# A nanobody interface on a START-like domain

A phenylalanine, projecting from a helix among acidic neighbours, marked the centre of the site on the target, a START-like domain-containing protein from Bacteroidota. Every gain, loss or lack of effect described here was estimated by computation, as was every structure, and none was measured.

Target sequence: MDRKKFKVEFLFRASPKIVYSFLSTPDNLTRWFCDDCNLVDGQFSFDWEGNEEIAFLLESQEDSYLRLQWEDFPDEYLEYKMSRSEVTAETILEITAFCDEDEVEEEKDFWATQMESLRRAMGG

Starting nanobody: QLQLVESGGGLVQAGGSLRLSCTASGSTFVAGWFRQGPGKEREFVAVINWRDGVTYYVDSVKGRFTISRDNAKNTLYLQMNSLKSEDTAVYYCAARGGGSTGERYWGKGTRVTVSS

Computed backbone of the complex, before any changes:
Amino acid sequence: MDRKKFKVEFLFRASPKIVYSFLSTPDNLTRWFCDDCNLVDGQFSFDWEGNEEIAFLLESQEDSYLRLQWEDFPDEYLEYKMSRSEVTAETILEITAFCDEDEVEEEKDFWATQMESLRRAMGG
Amino acid sequence: QLQLVESGGGLVQAGGSLRLSCTASGSTFVAGWFRQGPGKEREFVAVINWRDGVTYYVDSVKGRFTISRDNAKNTLYLQMNSLKSEDTAVYYCAARGGGSTGERYWGKGTRVTVSS
Repeated sequence: MDRKKFKVEFLFRASPKIVYSFLSTPDNLTRWFCDDCNLVDGQFSFDWEGNEEIAFLLESQEDSYLRLQWEDFPDEYLEYKMSRSEVTAETILEITAFCDEDEVEEEKDFWATQMESLRRAMGG
Repeated sequence: QLQLVESGGGLVQAGGSLRLSCTASGSTFVAGWFRQGPGKEREFVAVINWRDGVTYYVDSVKGRFTISRDNAKNTLYLQMNSLKSEDTAVYYCAARGGGSTGERYWGKGTRVTVSS
């Protein structure tokens, strides 16, 4: 199956600093993304009901950018890019990820649901 | 790895109700329902985040359909009320077991037919 890179954007009232912290720190990631999380020497360990996934932090720039490589899919990455709208002062979060080419729209729907969870976690 | 088994489809008159079920045989992080009507492309219906119960629906089903989960049974539900003929489709359960997009799984589908 051909793997396709896709992008999707979301808007948040929270600042880029806050959004970045919820994408990059284990304590905050467990509030929306996973059941348990550790980060040691650039290696994330995430857990969902005993299902462990490993990701390597390839690149980061505080408050603006973060790229992860899944151990089991080393040719692919998950990238978060944060910027501030000059008009509304909202944070624009651009997500880049990969999926099977016939599943792009479904994957965007899954991301929309995950971003609602993130939004709620940051407002709490 | 993760297997999904749908049930609950059938024939129902317009205005009626059905409840679809999807049982998962592994960890679930995000799960949802998609449908494909005759001669149409597959479309989004509803998704739920397994951890916190946050939901997202396509506009055409809001107020009529409710997605839910039972973590103890590892089962996803779709309660469909006030059914319309345009809801006729094969309904598919889909889930991701973790954060990696390579962990996406699909059920075989269950047919819903809404007669006028």

Numbering runs sequentially along each chain and follows no antibody scheme. All changes were made in the binder, and each variant was built on and compared with the current lead, the best design up to that point.

## The helix face and adjacent aromatic patch

N49R replaced an asparagine that hydrogen-bonded to target S117. The variant scored far below the starting design. It could not be placed reliably on the target, so the cause was uncertain, although arginine may have been too long to fit against the helix.

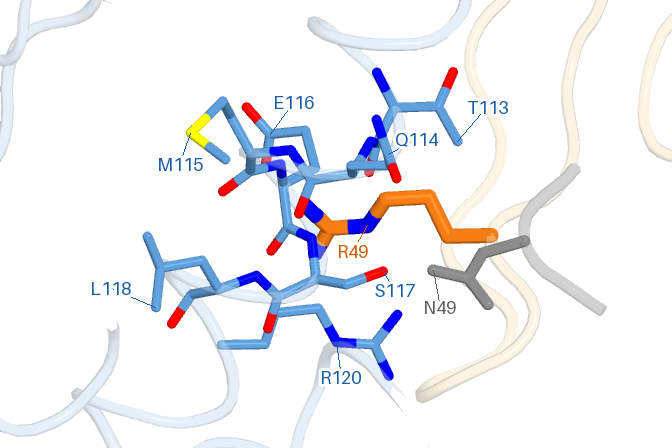
N49R is overlaid on the earlier pose, with the old side chain gray, the new one orange and target residues, including T113, Q114 and S117, blue. The close-ups each come from a single predicted structure, whose polar contacts are dashed; only those that persist from model to model count as bonds in the text.

F29Y added a hydroxyl to a ring that rested against target F33, W48 and Q114. It scored below the current lead. The tyrosine kept those contacts and hydrogen-bonded to the backbone of target W32 and F33, but binder G97 and G99 lost their backbone bonds to target N51 and E53. Accommodating the hydroxyl may have disturbed that binder loop.

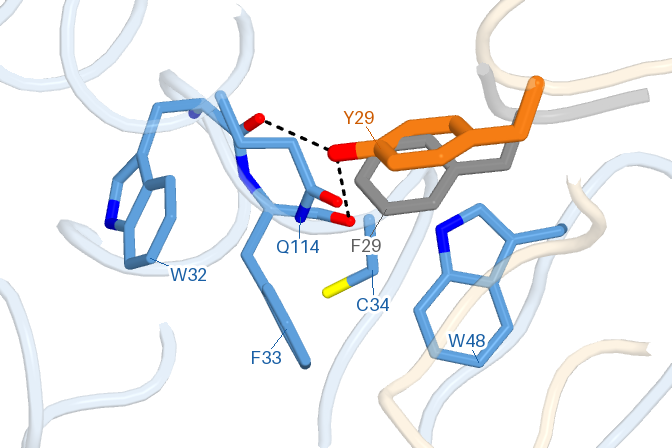
F29Y is shown with target W32, F33, W48 and Q114.

A94L/G99M altered an alanine that grazed target F110 and a glycine whose backbone bonded to target E53. The pair fell far below the current lead. The leucine met target E106 and F110, and the methionine reached target F33, W48, W70 and Q114. Meanwhile, binder F29 lost target F33, and binder V30 and R96 lost target Q114, suggesting that the added bulk displaced existing contacts.

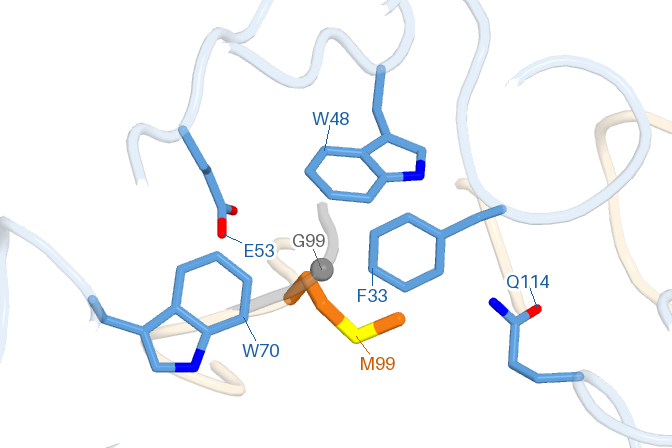
G99M appears among target F33, W48, E53, W70 and Q114.

V47I lengthened a valine lying against target F110 and T113. This variant scored about level with the current lead and was not retained. The isoleucine also reached target D109, but that gain may have been offset by contacts lost at binder G97, G99 and S100.

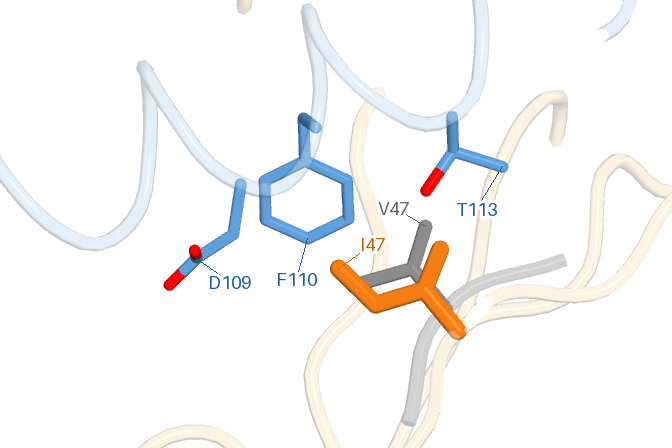
V47I is drawn beside target D109, F110 and T113.

## The surface around target E53 and W70

In T28I/S100H, the original threonine made a backbone hydrogen bond to target E49, while the serine made one to target E53 and touched target W70 and F73. The variant scored above the starting design and became the current lead, carrying both changes forward. The isoleucine had no stable contact with the target. The histidine kept the serine's contacts and added hydrogen bonds to target W70 and E76, while binder T101 engaged target E53 and F73. This loop plausibly supplied the gain, but neither change was tested alone.

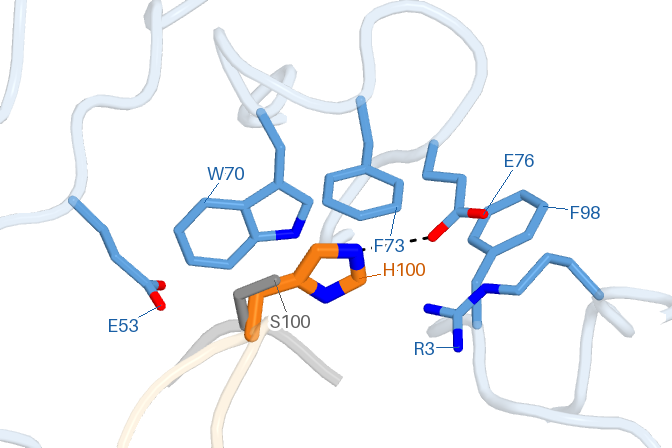
S100H is shown with target E53, W70, F73 and E76.

T101R exchanged the threonine that now hydrogen-bonded to target E53 and touched target F73. The result came in below the current lead. Arginine formed salt bridges with target D72 and E76, but lost the side-chain hydrogen bond to target E53 and approached the positive charge of target R3. Those costs may have outweighed the new ion pairs.

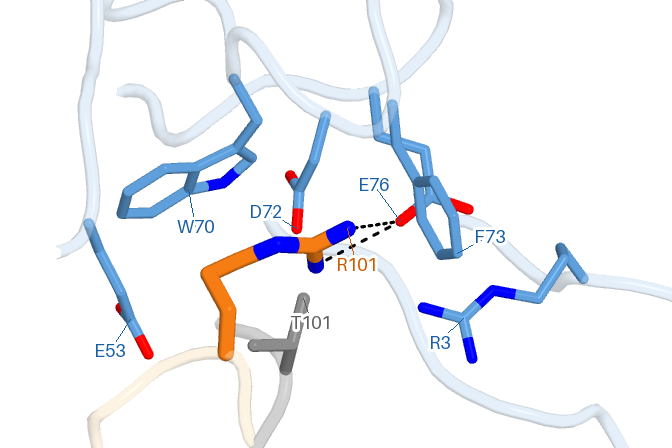
T101R appears with target R3, E53, D72 and E76.

## The polar rim and the aromatic patch

F29T/N49Q changed the phenylalanine lying against target W48 and Q114 and the asparagine bonded to target S117. Together they scored far below the current lead. Threonine retained only target W48, and glutamine traded the hydrogen bond for contact with target T113 and Q114. Lost aromatic packing was a plausible cause, though the two effects could not be separated.

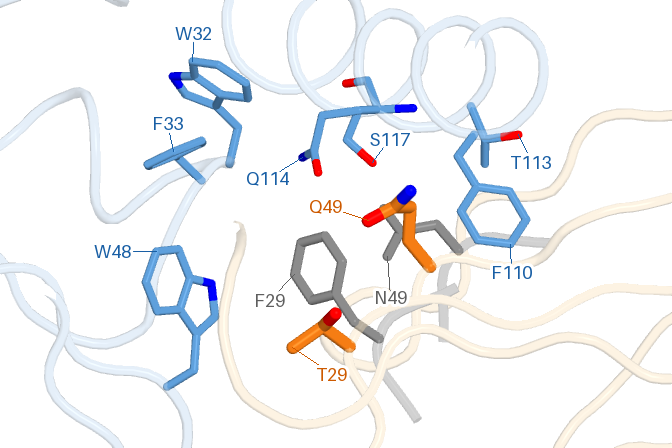
F29T/N49Q is drawn with target W48, T113, Q114 and S117.

F29L/R51H replaced the same phenylalanine and an arginine that bonded to the backbone of target T30 and C34 and formed a salt bridge with target D35. This combination scored below the current lead. Leucine touched only target W48, while histidine hydrogen-bonded to target T30 and D35 and met target W32. Binder T101 also lost its hold on target E53 and F73. Again, a smaller residue at binder position 29 may have filled the patch less well.

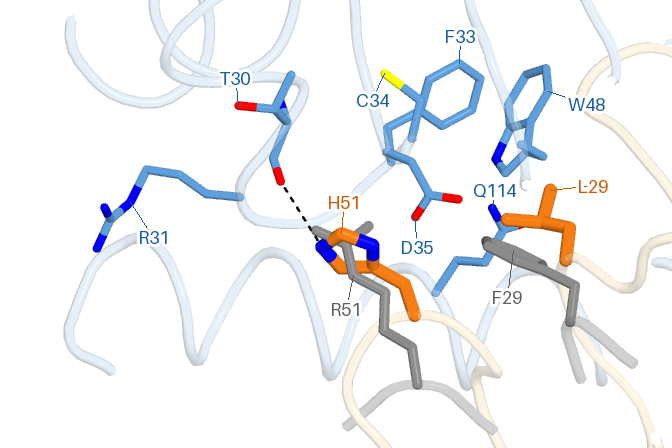
F29L/R51H is shown with target T30, D35, W48 and Q114.

V54K/H100V removed a valine resting on target E116, S117 and R120 and the histidine engaging target E53, W70, F73 and E76. The variant landed far below the current lead. The nanobody adopted a different pose, with the lysine paired to target D75 and the new valine against target F110, which suggested that the two changes together no longer supported the original arrangement.

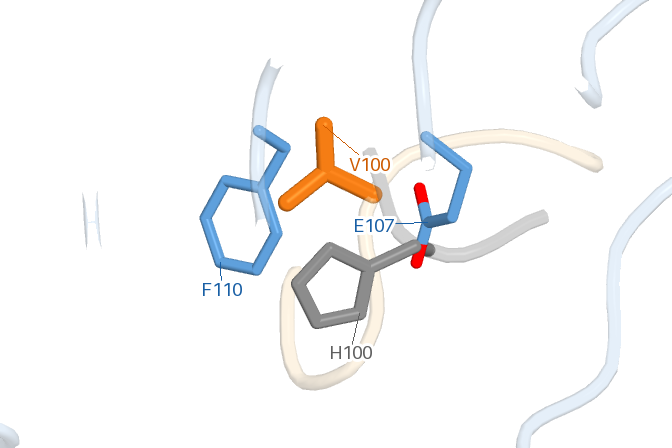
H100V appears near target E107 and F110, with the old binder overlaid on the new pose.

N49L/R51D altered the asparagine bonded to target S117 and the arginine engaging target T30, C34 and D35. It scored roughly even with the current lead, which stayed in place. Leucine lay against target T113 and Q114, while aspartate sat near the like charges of target D35 and E49. The contacts did not readily explain this tolerance: either the arginine contributed little or the leucine compensated for its loss.

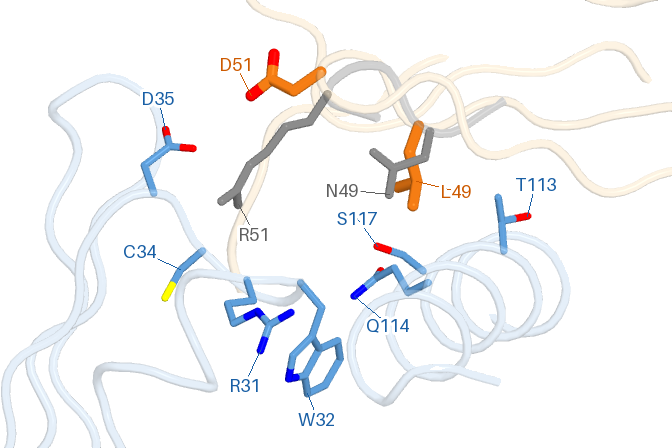
N49L/R51D is drawn with target C34, D35, T113, Q114 and S117.

R51S/H100K replaced that arginine along with the histidine bonded to target W70 and E76. The pair scored far below the current lead. Serine made no lasting contact, while lysine kept the histidine's packing partners and formed a salt bridge with target E76, but lay close to target R3. Because the arginine had been replaceable in N49L/R51D, repulsion or loss of the ring at binder position 100 was a reasonable, unproven explanation.

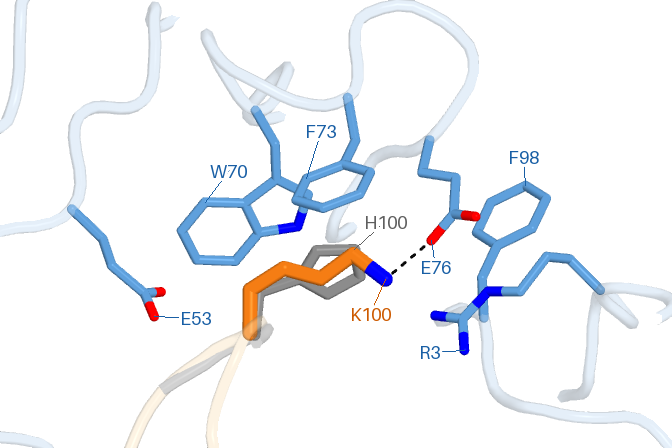
H100K is shown with target R3, W70, F73 and E76.

D52Y substituted an aspartate that hydrogen-bonded to target S117 and, through its backbone, to target R120. The change put the variant far below the current lead. No dependable binding arrangement emerged, but a bulky ring may have been a poor substitute for a small acid beside a target arginine.

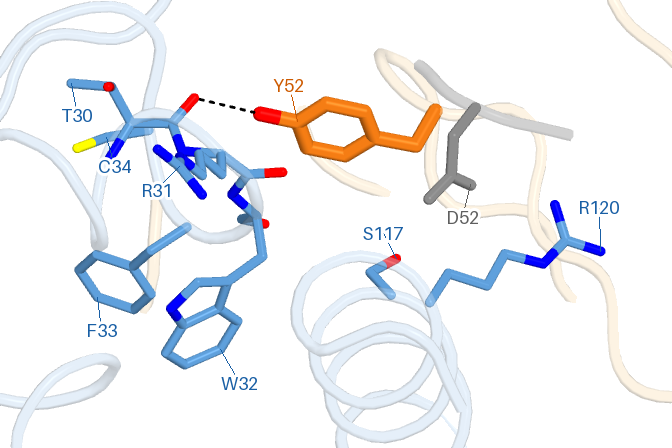
D52Y appears with target R31, W32, S117 and R120.

G98E/H100L changed a glycine that only brushed target W48 and E53, together with the histidine bonded to target W70 and E76. It scored far below the current lead. Glutamate made only marginal contact with target E53, and leucine lay among target F33, W70 and W111. An acid near an acid, reduced loop flexibility or the missing ring could each have contributed.

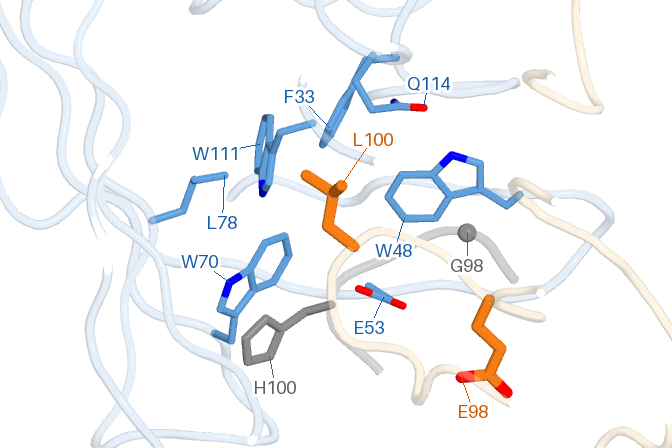
G98E/H100L is drawn with target F33, E53, W70 and W111.

R96F/H100D replaced the same histidine and an arginine that paired with target E107 and lay against target F110. This variant dropped far below the current lead. Phenylalanine kept the contact with target F110 but could not form the salt bridge. Aspartate paired with target R3 but sat near target E76, so both changes probably worsened the match to the target's acidic residues.

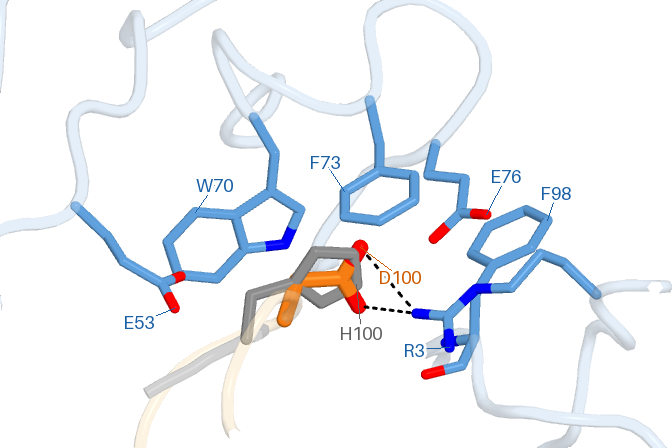
H100D is shown with target R3, W70, F73 and E76.

R51L/G98K altered the arginine paired with target D35 and the glycine at the edge of target W48 and E53. The outcome was far below the current lead. Leucine scarcely reached target D35, while lysine lay against target W48 and formed a salt bridge with target E49. Variants with either charge at binder position 98 had now fared poorly, hinting that the loop needed glycine, although both carried a second change.

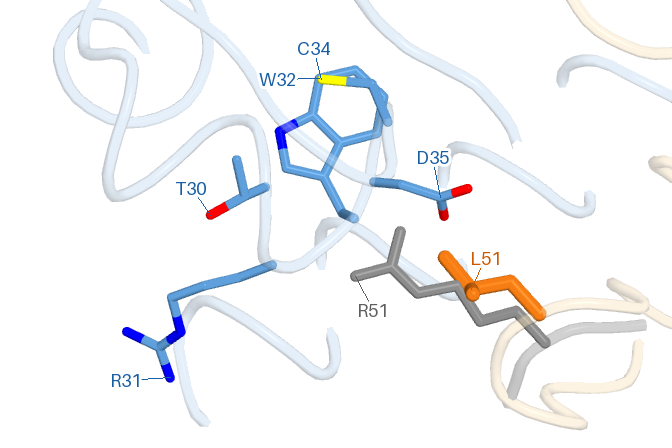
R51L appears beside target T30, C34 and D35.

## Around target F110

V47Y placed an aromatic ring where valine had touched target F110 and T113. The variant scored far above the current lead and replaced it. Tyrosine lay against target D109, F110 and T113, and binder F29 gained contact with target F110 as binder R104 lost it. Isoleucine had reached the same residues without benefit, so the gain probably reflected how the broad ring fitted the helix or settled the surrounding interface.

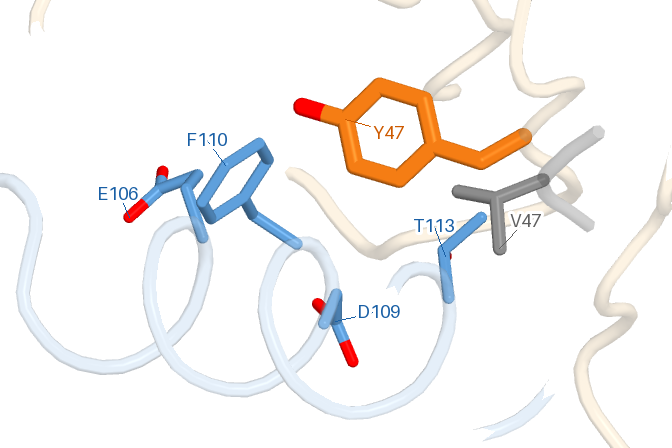
V47Y is drawn with target E106, D109, F110 and T113.

H100Y exchanged a histidine that, in the new lead, had shifted to lie among target F33, W48, W70, F110 and W111, keeping its backbone bond to target E53. It scored about the same as the current lead and was not adopted. Tyrosine preserved those contacts and added packing and a hydrogen bond with target Q114, suggesting that either ring could occupy this pocket.

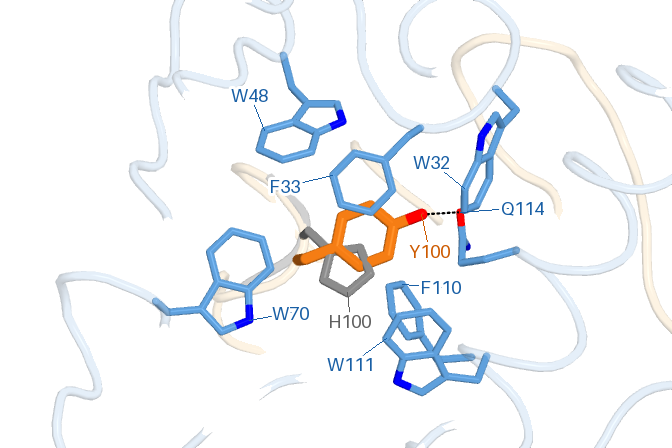
H100Y is shown among target F33, W48, W70, F110, W111 and Q114.

## The interface as a whole

The best design carried T28I/V47Y/S100H. It scored far above the starting nanobody, and its interface was predicted with confidence.

Final nanobody: QLQLVESGGGLVQAGGSLRLSCTASGSIFVAGWFRQGPGKEREFVAYINWRDGVTYYVDSVKGRFTISRDNAKNTLYLQMNSLKSEDTAVYYCAARGGGHTGERYWGKGTRVTVSS

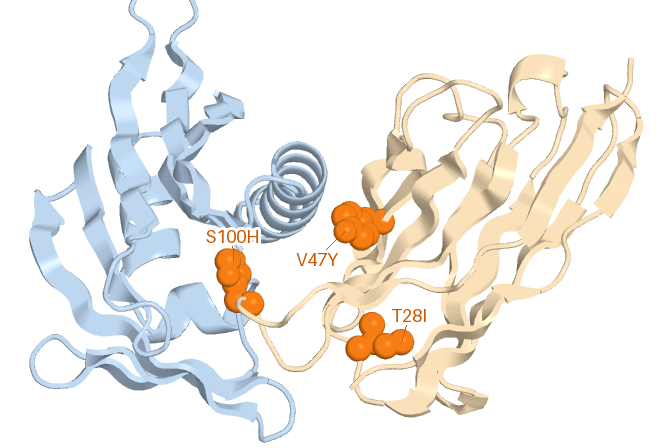
The final complex is shown with the target pale blue, the binder pale orange and the side chains changed by T28I/V47Y/S100H as orange spheres.

The predictions favored aromatic side chains around target F110 and the adjoining patch. The clearest case was tyrosine at binder position 47, against the helix. Phenylalanine was preferred at binder position 29, and histidine or tyrosine at 100. Around this core, the modelled interface matched the target's charges: binder R42, R96 and R104 paired with the glutamates at target positions 103, 106 and 107, while binder D52 engaged target S117 and R120. Binder V54 lay along the helix, and binder G99, H100 and T101 hydrogen-bonded to target E53.

The predictions disfavored arginine at binder positions 49 and 101 and tyrosine at 29 and 52. Less directly, the paired changes argued against replacing binder G98 or G99, shrinking binder F29, or putting aliphatic or charged residues in place of binder H100. Extra salt bridges and hydrogen bonds did not by themselves improve predicted binding, which benefited most from a well-fitting ring that left the main polar contacts in place.